The surface this binder covers is made of a few strands, the loops beside them and the ends of neighbouring helices, and it offers a mix of exposed backbone and mostly uncharged side chains. It belongs to a bacterial HicA family toxin, part of a type II toxin-antitoxin system. The binder is a nanobody of 122 residues, numbered sequentially along its chain rather than by an antibody scheme.

Target sequence: MPWCESSPVARGKLRVLSGQEVCLILERHGFRRLRQRGSHIVMQGVSPAGKTTTVPVPNHKELRTGTLLSIIRQSGVPRSEFEERPRRVEYRGEVPLRR

Starting nanobody: QVQLVESGGGLVQAGGSLRLSCAASGLDISDYLLGWFRQAPGKEREFVAAINVVGNPEYADSVKGRFTISRDNSKNTQYLQMNSLKPEDTAVYYCAASRRFIGAKLSSWDYWGQGTQVTVSS

Computed backbone of the complex, before any changes:
Amino acid sequence: MPWCESSPVARGKLRVLSGQEVCLILERHGFRRLRQRGSHIVMQGVSPAGKTTTVPVPNHKELRTGTLLSIIRQSGVPRSEFEERPRRVEYRGEVPLRR
Amino acid sequence: QVQLVESGGGLVQAGGSLRLSCAASGLDISDYLLGWFRQAPGKEREFVAAINVVGNPEYADSVKGRFTISRDNSKNTQYLQMNSLKPEDTAVYYCAASRRFIGAKLSSWDYWGQGTQVTVSS
Repeated sequence: MPWCESSPVARGKLRVLSGQEVCLILERHGFRRLRQRGSHIVMQGVSPAGKTTTVPVPNHKELRTGTLLSIIRQSGVPRSEFEERPRRVEYRGEVPLRR
Repeated sequence: QVQLVESGGGLVQAGGSLRLSCAASGLDISDYLLGWFRQAPGKEREFVAAINVVGNPEYADSVKGRFTISRDNSKNTQYLQMNSLKPEDTAVYYCAASRRFIGAKLSSWDYWGQGTQVTVSS
């Protein structure tokens, strides 16, 4: 069962991301750069229970979709963090806040 | 001003149950990793349970199978159901929240409640 569990809305389109941009997303969620080996940045996170997770991120200007999906699965960070964001519209009157 | 406010603590006999609540204001918990920690007198604060933004929980080994963490994003509240309580569960329980998905160190947690006492008598 390969999907990151993200159920609140219909799935959005994955962003076109570089390895550096993916690393920034992972860092926002508590991962740290452990080391760089050639073209890969090794990201490490430690769960609240102390379980270590490492995720290799290719340091390319554009990651293939399959590579990005693998990183999402390995990291456990919600897919929504890697999706194109729909425009947020603060509408006068009834204000639907989606997110 | 972010506030996390615990409730539901108290005195209970061993084998009993308590349900702790942690109501948040000033943040939307739906974007946060949520957790519970506890601290007994003279001991370091220790991890109890966490639940991530998608609802997947983790537990300390000492409470696995007895405690259940949950979140209700519509009420901006997290809960800790504590069953089969033992005297060694006696502690001040703190709820916490973090913007991060990963957060093993206490310093990774951005917001903390003031704590609620749980006392389990023999």

In the starting model, the nanobody's CDR3 loop lies across the target's H29, G30 and F31 and the strand from G45 to S47. The target's P48 sits among the binder's L33, F47, A50 and W109, while the binder's V53 reaches the target's P78. Every structure and binding outcome here is computed, and none has been measured. Each round applies one or more substitutions to the best design so far.

Round 1 pairs L33I with K105Y. In CDR1, L33 rests against the target's P48, while K105 in CDR3 has no lasting contact. Together they are predicted to weaken binding greatly, and the pair is dropped. The variant has no reliable pose. Isoleucine branches closer to the backbone than leucine and may fit the proline less well, but the tyrosine could also be responsible.

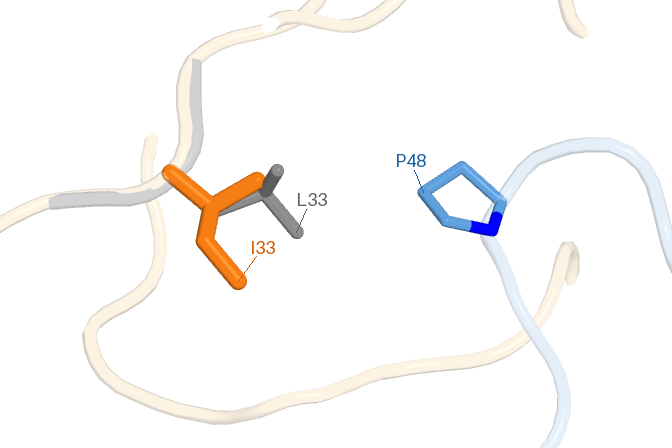
L33I beside the target's P48, with the variant laid onto the earlier pose, the old side chain in gray, the new one in orange and target residues in blue. Only one of the repeated predictions is pictured each time, with dashes for its possible hydrogen bonds; the description keeps to bonds found in a majority of the models.

Round 2 tries A50S in CDR2, where the alanine also touches the target's P48. The prediction classes this mutant as affinity-neutral, so the alanine stays. Serine keeps the proline contact, and the binder's F101 picks up the target's V77. An added hydroxyl seems small enough to be tolerated here.

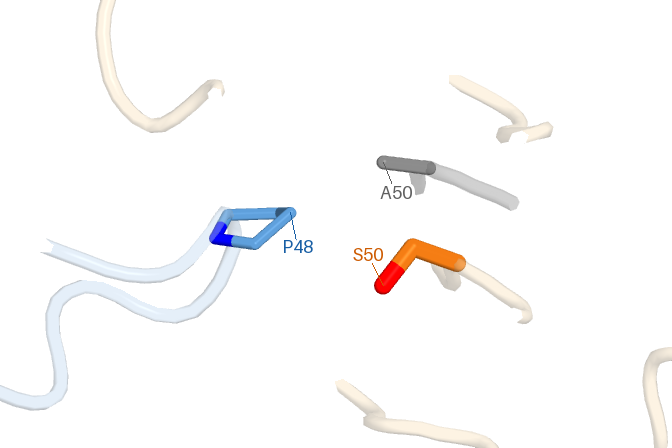
A50S next to the target's P48.

Round 3 makes two CDR3 substitutions, R99N and A104P. R99 only grazes the target's H29, and A104 leans on the target's V46. Benchmarked against the best design so far, the variant ranks lower for predicted binding and is set aside. Its placement is uncertain. Proline restricts the backbone and might distort the loop, though its effect cannot be separated from the loss of the arginine.

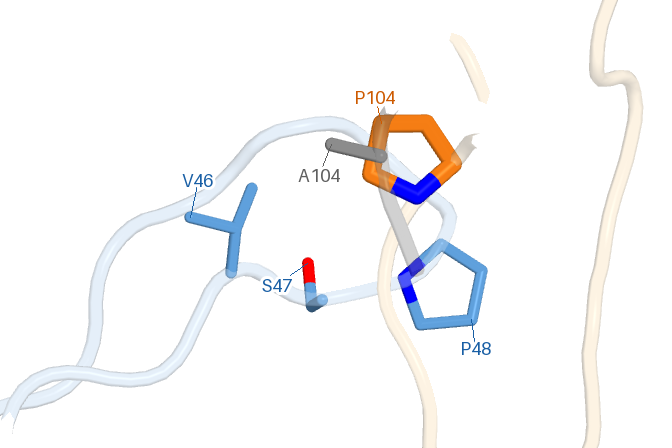
A104P with the target's V46, S47 and P48.

For round 4, consider V54R with W109M. V54 in CDR2 makes no consistent contact, whereas W109 in CDR3 lies against the target's P48. The pair tends to worsen binding in the prediction and is not kept. No dependable pose emerges. Aromatic rings stack well on proline, so losing the tryptophan is a plausible cost, but the new arginine may contribute too.

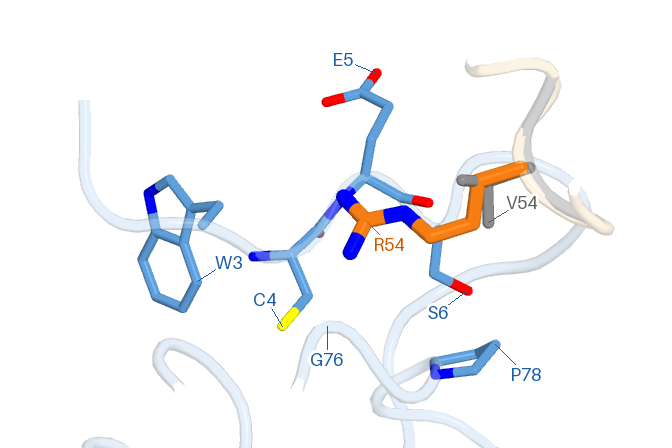
V54R, laid onto the earlier pose, with the target's W3, C4, E5, S6, G76 and P78.

Round 5 tests G103N in CDR3, where the glycine forms a backbone-to-backbone hydrogen bond with the target's V46. The computed verdict is about neutral, and the glycine remains. Asparagine loses that bond and merely brushes the target's V46, S47 and P48, which suggests that neither the bond nor glycine's flexibility is essential.

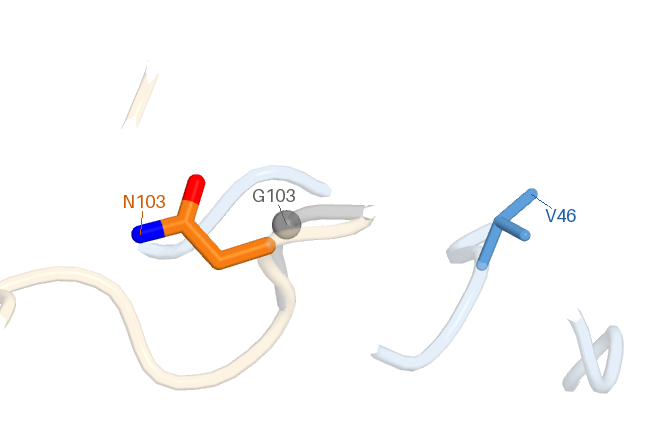
G103N beside the target's V46.

Round 6 combines L33F and G103L, replacing a leucine that touches the target's P48 and the glycine bonded to the target's V46. Against the best design so far, predicted binding ranks lower, and both are discarded. The model cannot place the variant with confidence. Both substitutions add bulk, but since position 103 accepted asparagine, the phenylalanine is at least as likely a suspect.

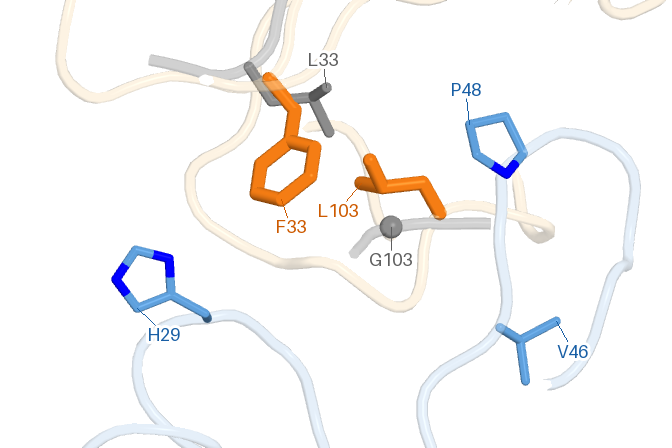
G103L and L33F with the target's H29, V46 and P48.

Round 7 brings L33Q and F101K. L33 contacts the target's P48, while F101 in CDR3 bonds backbone to backbone with the target's H29 and presses on both H29 and G76. This combination is expected to worsen binding sharply and goes no further. There is no trustworthy pose to inspect. Two hydrophobic side chains become polar or charged at once, and either change could be costly.

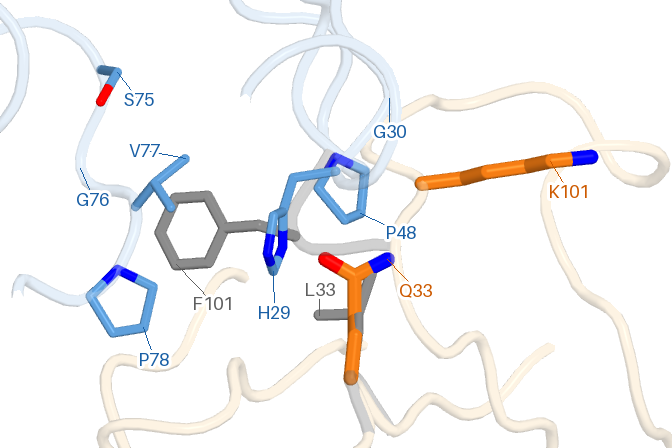
F101K and L33Q, laid onto the earlier pose, with the target's H29, G30, P48, S75, G76, V77 and P78.

Round 8 uses L33F again, now with G103R, at the same contacts with the target's P48 and V46. The mutant is classed as strongly affinity-reducing in the prediction and is dropped. Its pose is also unresolved. It differs from the round 6 variant only at position 103, so arginine appears less welcome there than leucine, perhaps because of its length or charge.

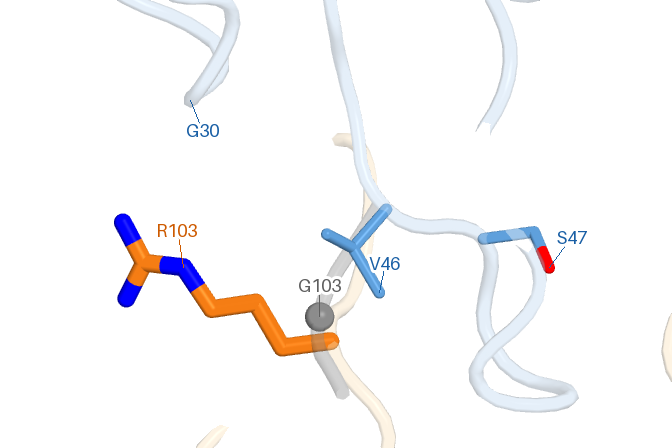
G103R with the target's G30, V46 and S47.

Round 9 changes one residue, A104I, where the alanine meets the target's V46. Compared with the best design so far, it ranks lower for modelled binding, so alanine is retained. Although no firm pose is available, the loss belongs to this substitution alone. A larger, branched side chain probably crowds the spot where CDR3 meets the strand.

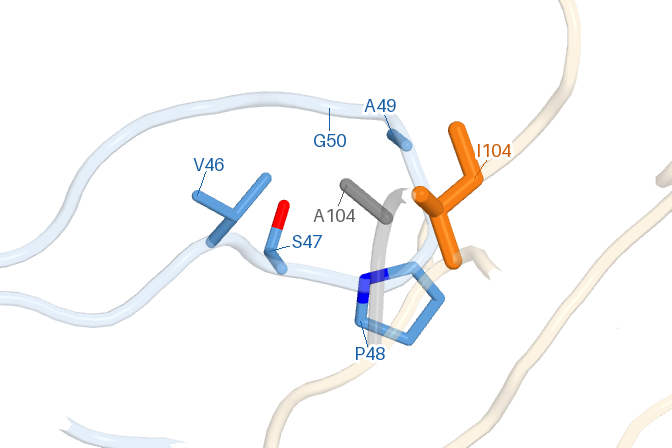
A104I with the target's V46, S47, P48, A49 and G50.

Round 10 takes E58S together with R99Q. In CDR2, E58 hydrogen-bonds to the target's S47 and touches A49, while the binder's R99 just reaches the target's H29. The pair is predicted to weaken binding by a wide margin and is left behind. The variant finds no convincing pose. Serine may be too short to reach the target's S47, though the change at 99 could matter as well.

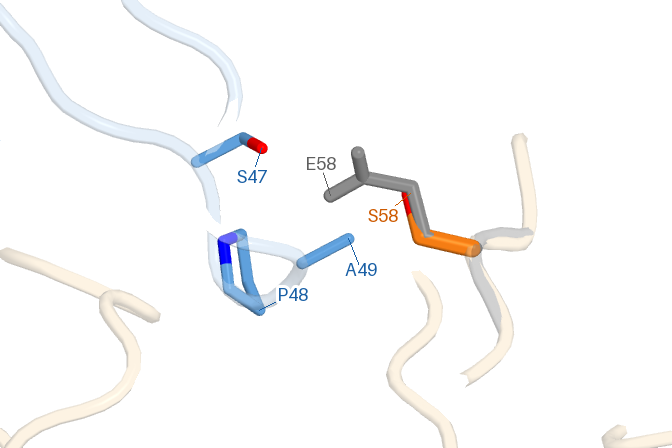
E58S, laid onto the earlier pose, with the target's S47, P48 and A49.

Round 11 tries F101A, removing the ring that lies against the target's H29 and G76. The prediction classes it as strongly affinity-enhancing, and it becomes the best design so far. Alanine keeps the backbone pairing with the target's H29, adds a further hydrogen bond from its backbone to that residue, and touches H29 and V77. The binder's D31, in CDR1, now meets the target's P78 and hydrogen-bonds to S80. The gain comes even though the binder's K64 approaches the target's like-charged K51. The ring may have been propping the surfaces apart, with a methyl group letting them settle together.

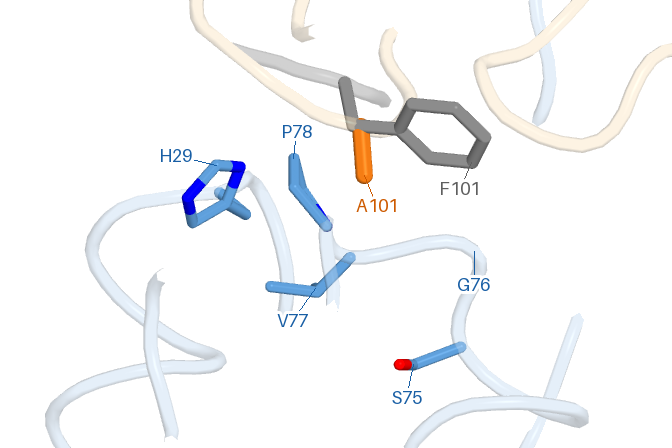
F101A with the target's H29, S75, G76, V77 and P78.

Round 12 pairs Y32N in CDR1 with S108D in CDR3, where neither original residue holds a steady contact. Benchmarked against the best design so far, the variant ranks higher for predicted binding, and both are carried forward. The new residues do not engage the target either. The binder's E58 gains a contact with the target's K51, and the binder's K64 moves away from that lysine, while the D31 bond to the target's S80 and the A50 contact with the target's P48 disappear. These shifts do not clearly explain the gain.

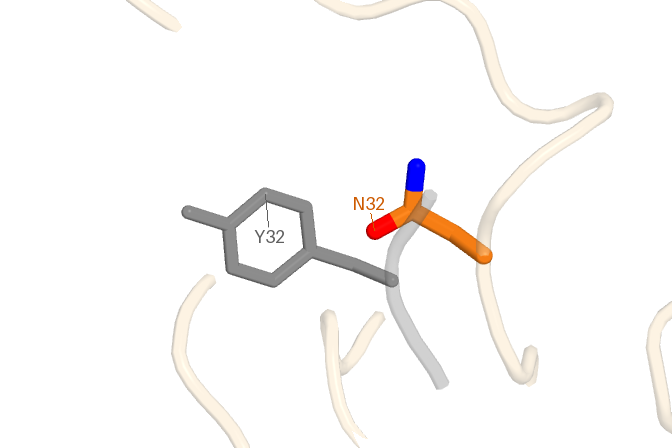
Y32N, with no target residue close enough to be drawn.

In round 13, consider I102M with G103A, both in CDR3. At this stage I102 pairs its backbone with the target's H29 and touches G30, F31 and G45, while the binder's G103 only skims the target's P48. The pair improves computed binding and is adopted. Methionine keeps the isoleucine's contacts and also reaches the target's V46, S47 and T53, whereas A103 makes only glancing contact. The binder's D31, A50 and A104 regain the target's S80, P48 and V46 respectively, and the binder's E58 leaves the target's K51. A longer, flexible side chain plausibly fills this patch better, but the alanine may help by steadying the loop.

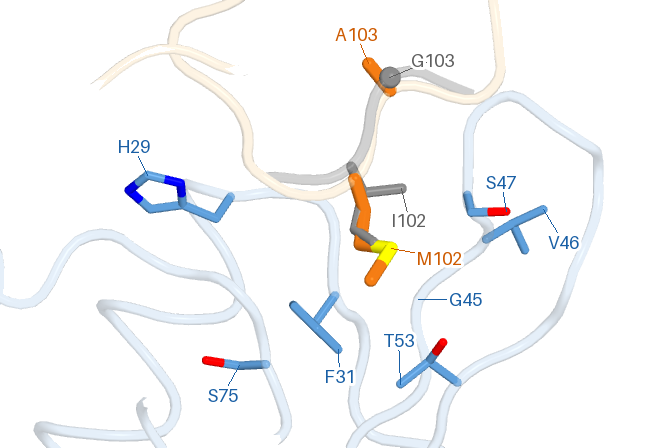
I102M and G103A with the target's H29, F31, G45, V46, S47, T53 and S75.

Round 14 makes the reversal A101F, replacing the alanine that bonds to the target's H29 and touches V77. It is predicted to be strongly affinity-reducing, so alanine stays. The ring keeps those contacts and adds the target's G76 and P78. However, the binder's D31 loses the target's P78 and S80, and the binder's R99 loses a backbone hydrogen bond it had formed to the target's H29. Extra contact at one residue seems to come at the expense of the surrounding fit.

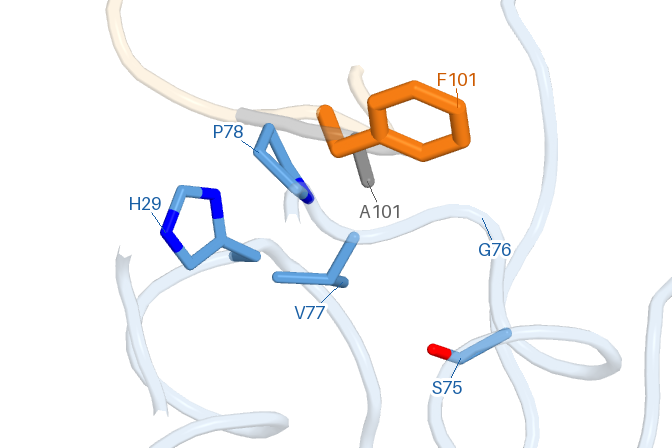
A101F with the target's H29, S75, G76, V77 and P78.

Round 15 combines E58K and A101Q. E58 engages the target's S47 and A49, and A101 the target's H29 and V77. Next to the best design so far, the variant ranks far lower for predicted binding and is dropped. Lysine loses the hydrogen bond to the target's S47 and scarcely reaches A49. Glutamine stays bonded to the target's H29 but trades V77 for G76 and P78. The lost bond, the reversed charge and the added bulk could all contribute.

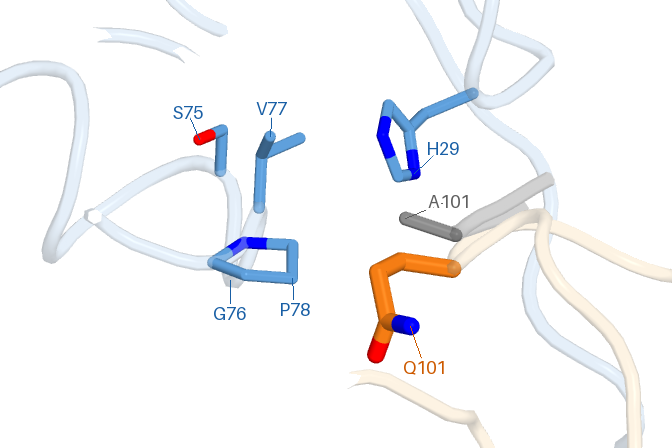
A101Q with the target's H29, S75, G76, V77 and P78.

Round 16 brings A50F and A104G, replacing alanines that touch the target's P48 and V46 respectively. Modelled binding worsens, and neither is kept. Phenylalanine contacts the target's S47 and P48, while glycine is only loosely in touch with the strand. The binder's E58 gains the target's K51, but the binder's M102 loses the target's T53 and its W109 loses the target's P48. The ring may displace its neighbours around the proline, or the glycine may slacken CDR3.

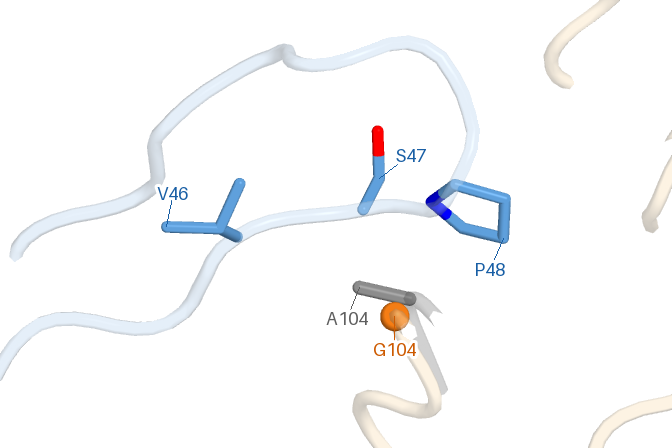
A104G with the target's V46, S47 and P48.

Round 17 tests A101N with W109L. The alanine sits against the target's H29 and V77, and the tryptophan against the target's P48. The computed classification is strongly affinity-reducing, and the pair is discarded. Asparagine adds hydrogen bonds to the backbone of the target's S75 and G76, and the binder's A103 gains a backbone bond to the target's V46. Yet leucine has no steady contact, and the binder's D31 lets go of the target's P78 and S80. The new bonds apparently cannot offset the lost packing, whichever substitution matters more.

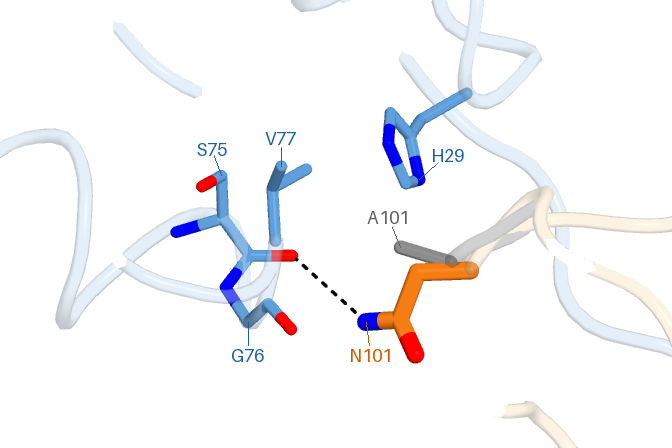
A101N with the target's H29, S75, G76 and V77.

Round 18 tries A101L alone, again at the contact with the target's H29 and V77. Benchmarked against the best design so far, it ranks far lower for predicted binding, and alanine is retained. Leucine keeps the backbone pairing and reaches the target's G76, but gives up the additional bond to H29. As with phenylalanine, the binder's D31 and R99 lose their contacts. Size, more than aromatic character, looks like the problem.

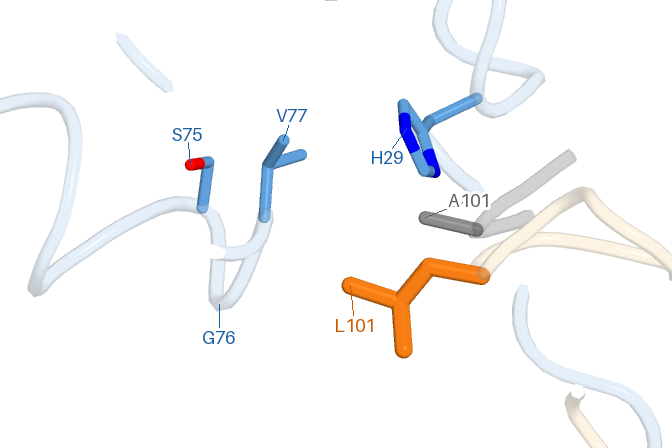
A101L with the target's H29, S75, G76 and V77.

For round 19, consider R100N in CDR3, where the arginine lies against the target's H29. It tends to worsen predicted binding and is not adopted. Asparagine still touches the histidine, so the contacts do not account for the loss.

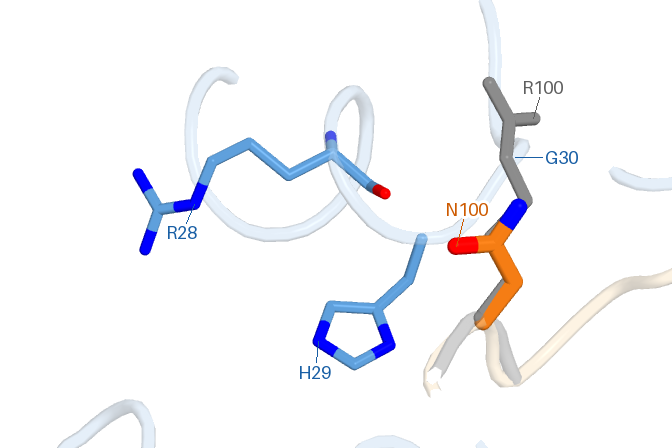
R100N with the target's R28, H29 and G30.

The overall best is the round 13 design, carrying Y32N, F101A, I102M, G103A and S108D. It is predicted to bind far better than the starting nanobody, and its interface is modelled with confidence.

Final nanobody: QVQLVESGGGLVQAGGSLRLSCAASGLDISDNLLGWFRQAPGKEREFVAAINVVGNPEYADSVKGRFTISRDNSKNTQYLQMNSLKPEDTAVYYCAASRRAMAAKLSDWDYWGQGTQVTVSS

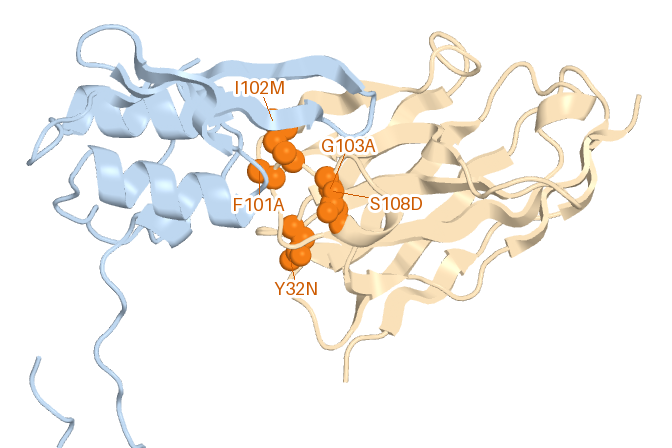
The whole final complex, with the target in pale blue, the binder in pale orange and the side chains that differ from the start as orange spheres.

For this target, the predictions favor a CDR3 whose backbone fits closely against the target's H29, bonding through binder positions 99, 101 and 102. The clearest preference is for a small side chain at 101. Alanine does far better than phenylalanine or leucine, and every variant with a larger residue there loses ground, though some carry a second substitution. Position 102 suits a hydrophobic side chain that spreads over the target's F31 and the nearby strand, with methionine favored alongside alanine at 103. Arginine is preferred to asparagine at 100, and alanine to isoleucine at 104.

Around the target's P48, the predictions favor keeping the binder's L33, F47 and W109, with a small residue at 50. They also favor the binder's E58 for its hydrogen bond to the target's S47. The evidence for 33, 58 and 109 comes only from paired substitutions, and F47 is untested. The binder's D31 and V53 cover the target's P78 side of the site, while N32 and D108 help as a pair without steady contact. What the predictions discourage is bulk at 101 or 104, arginine at 103, and gaining a local contact at the cost of the fit around it.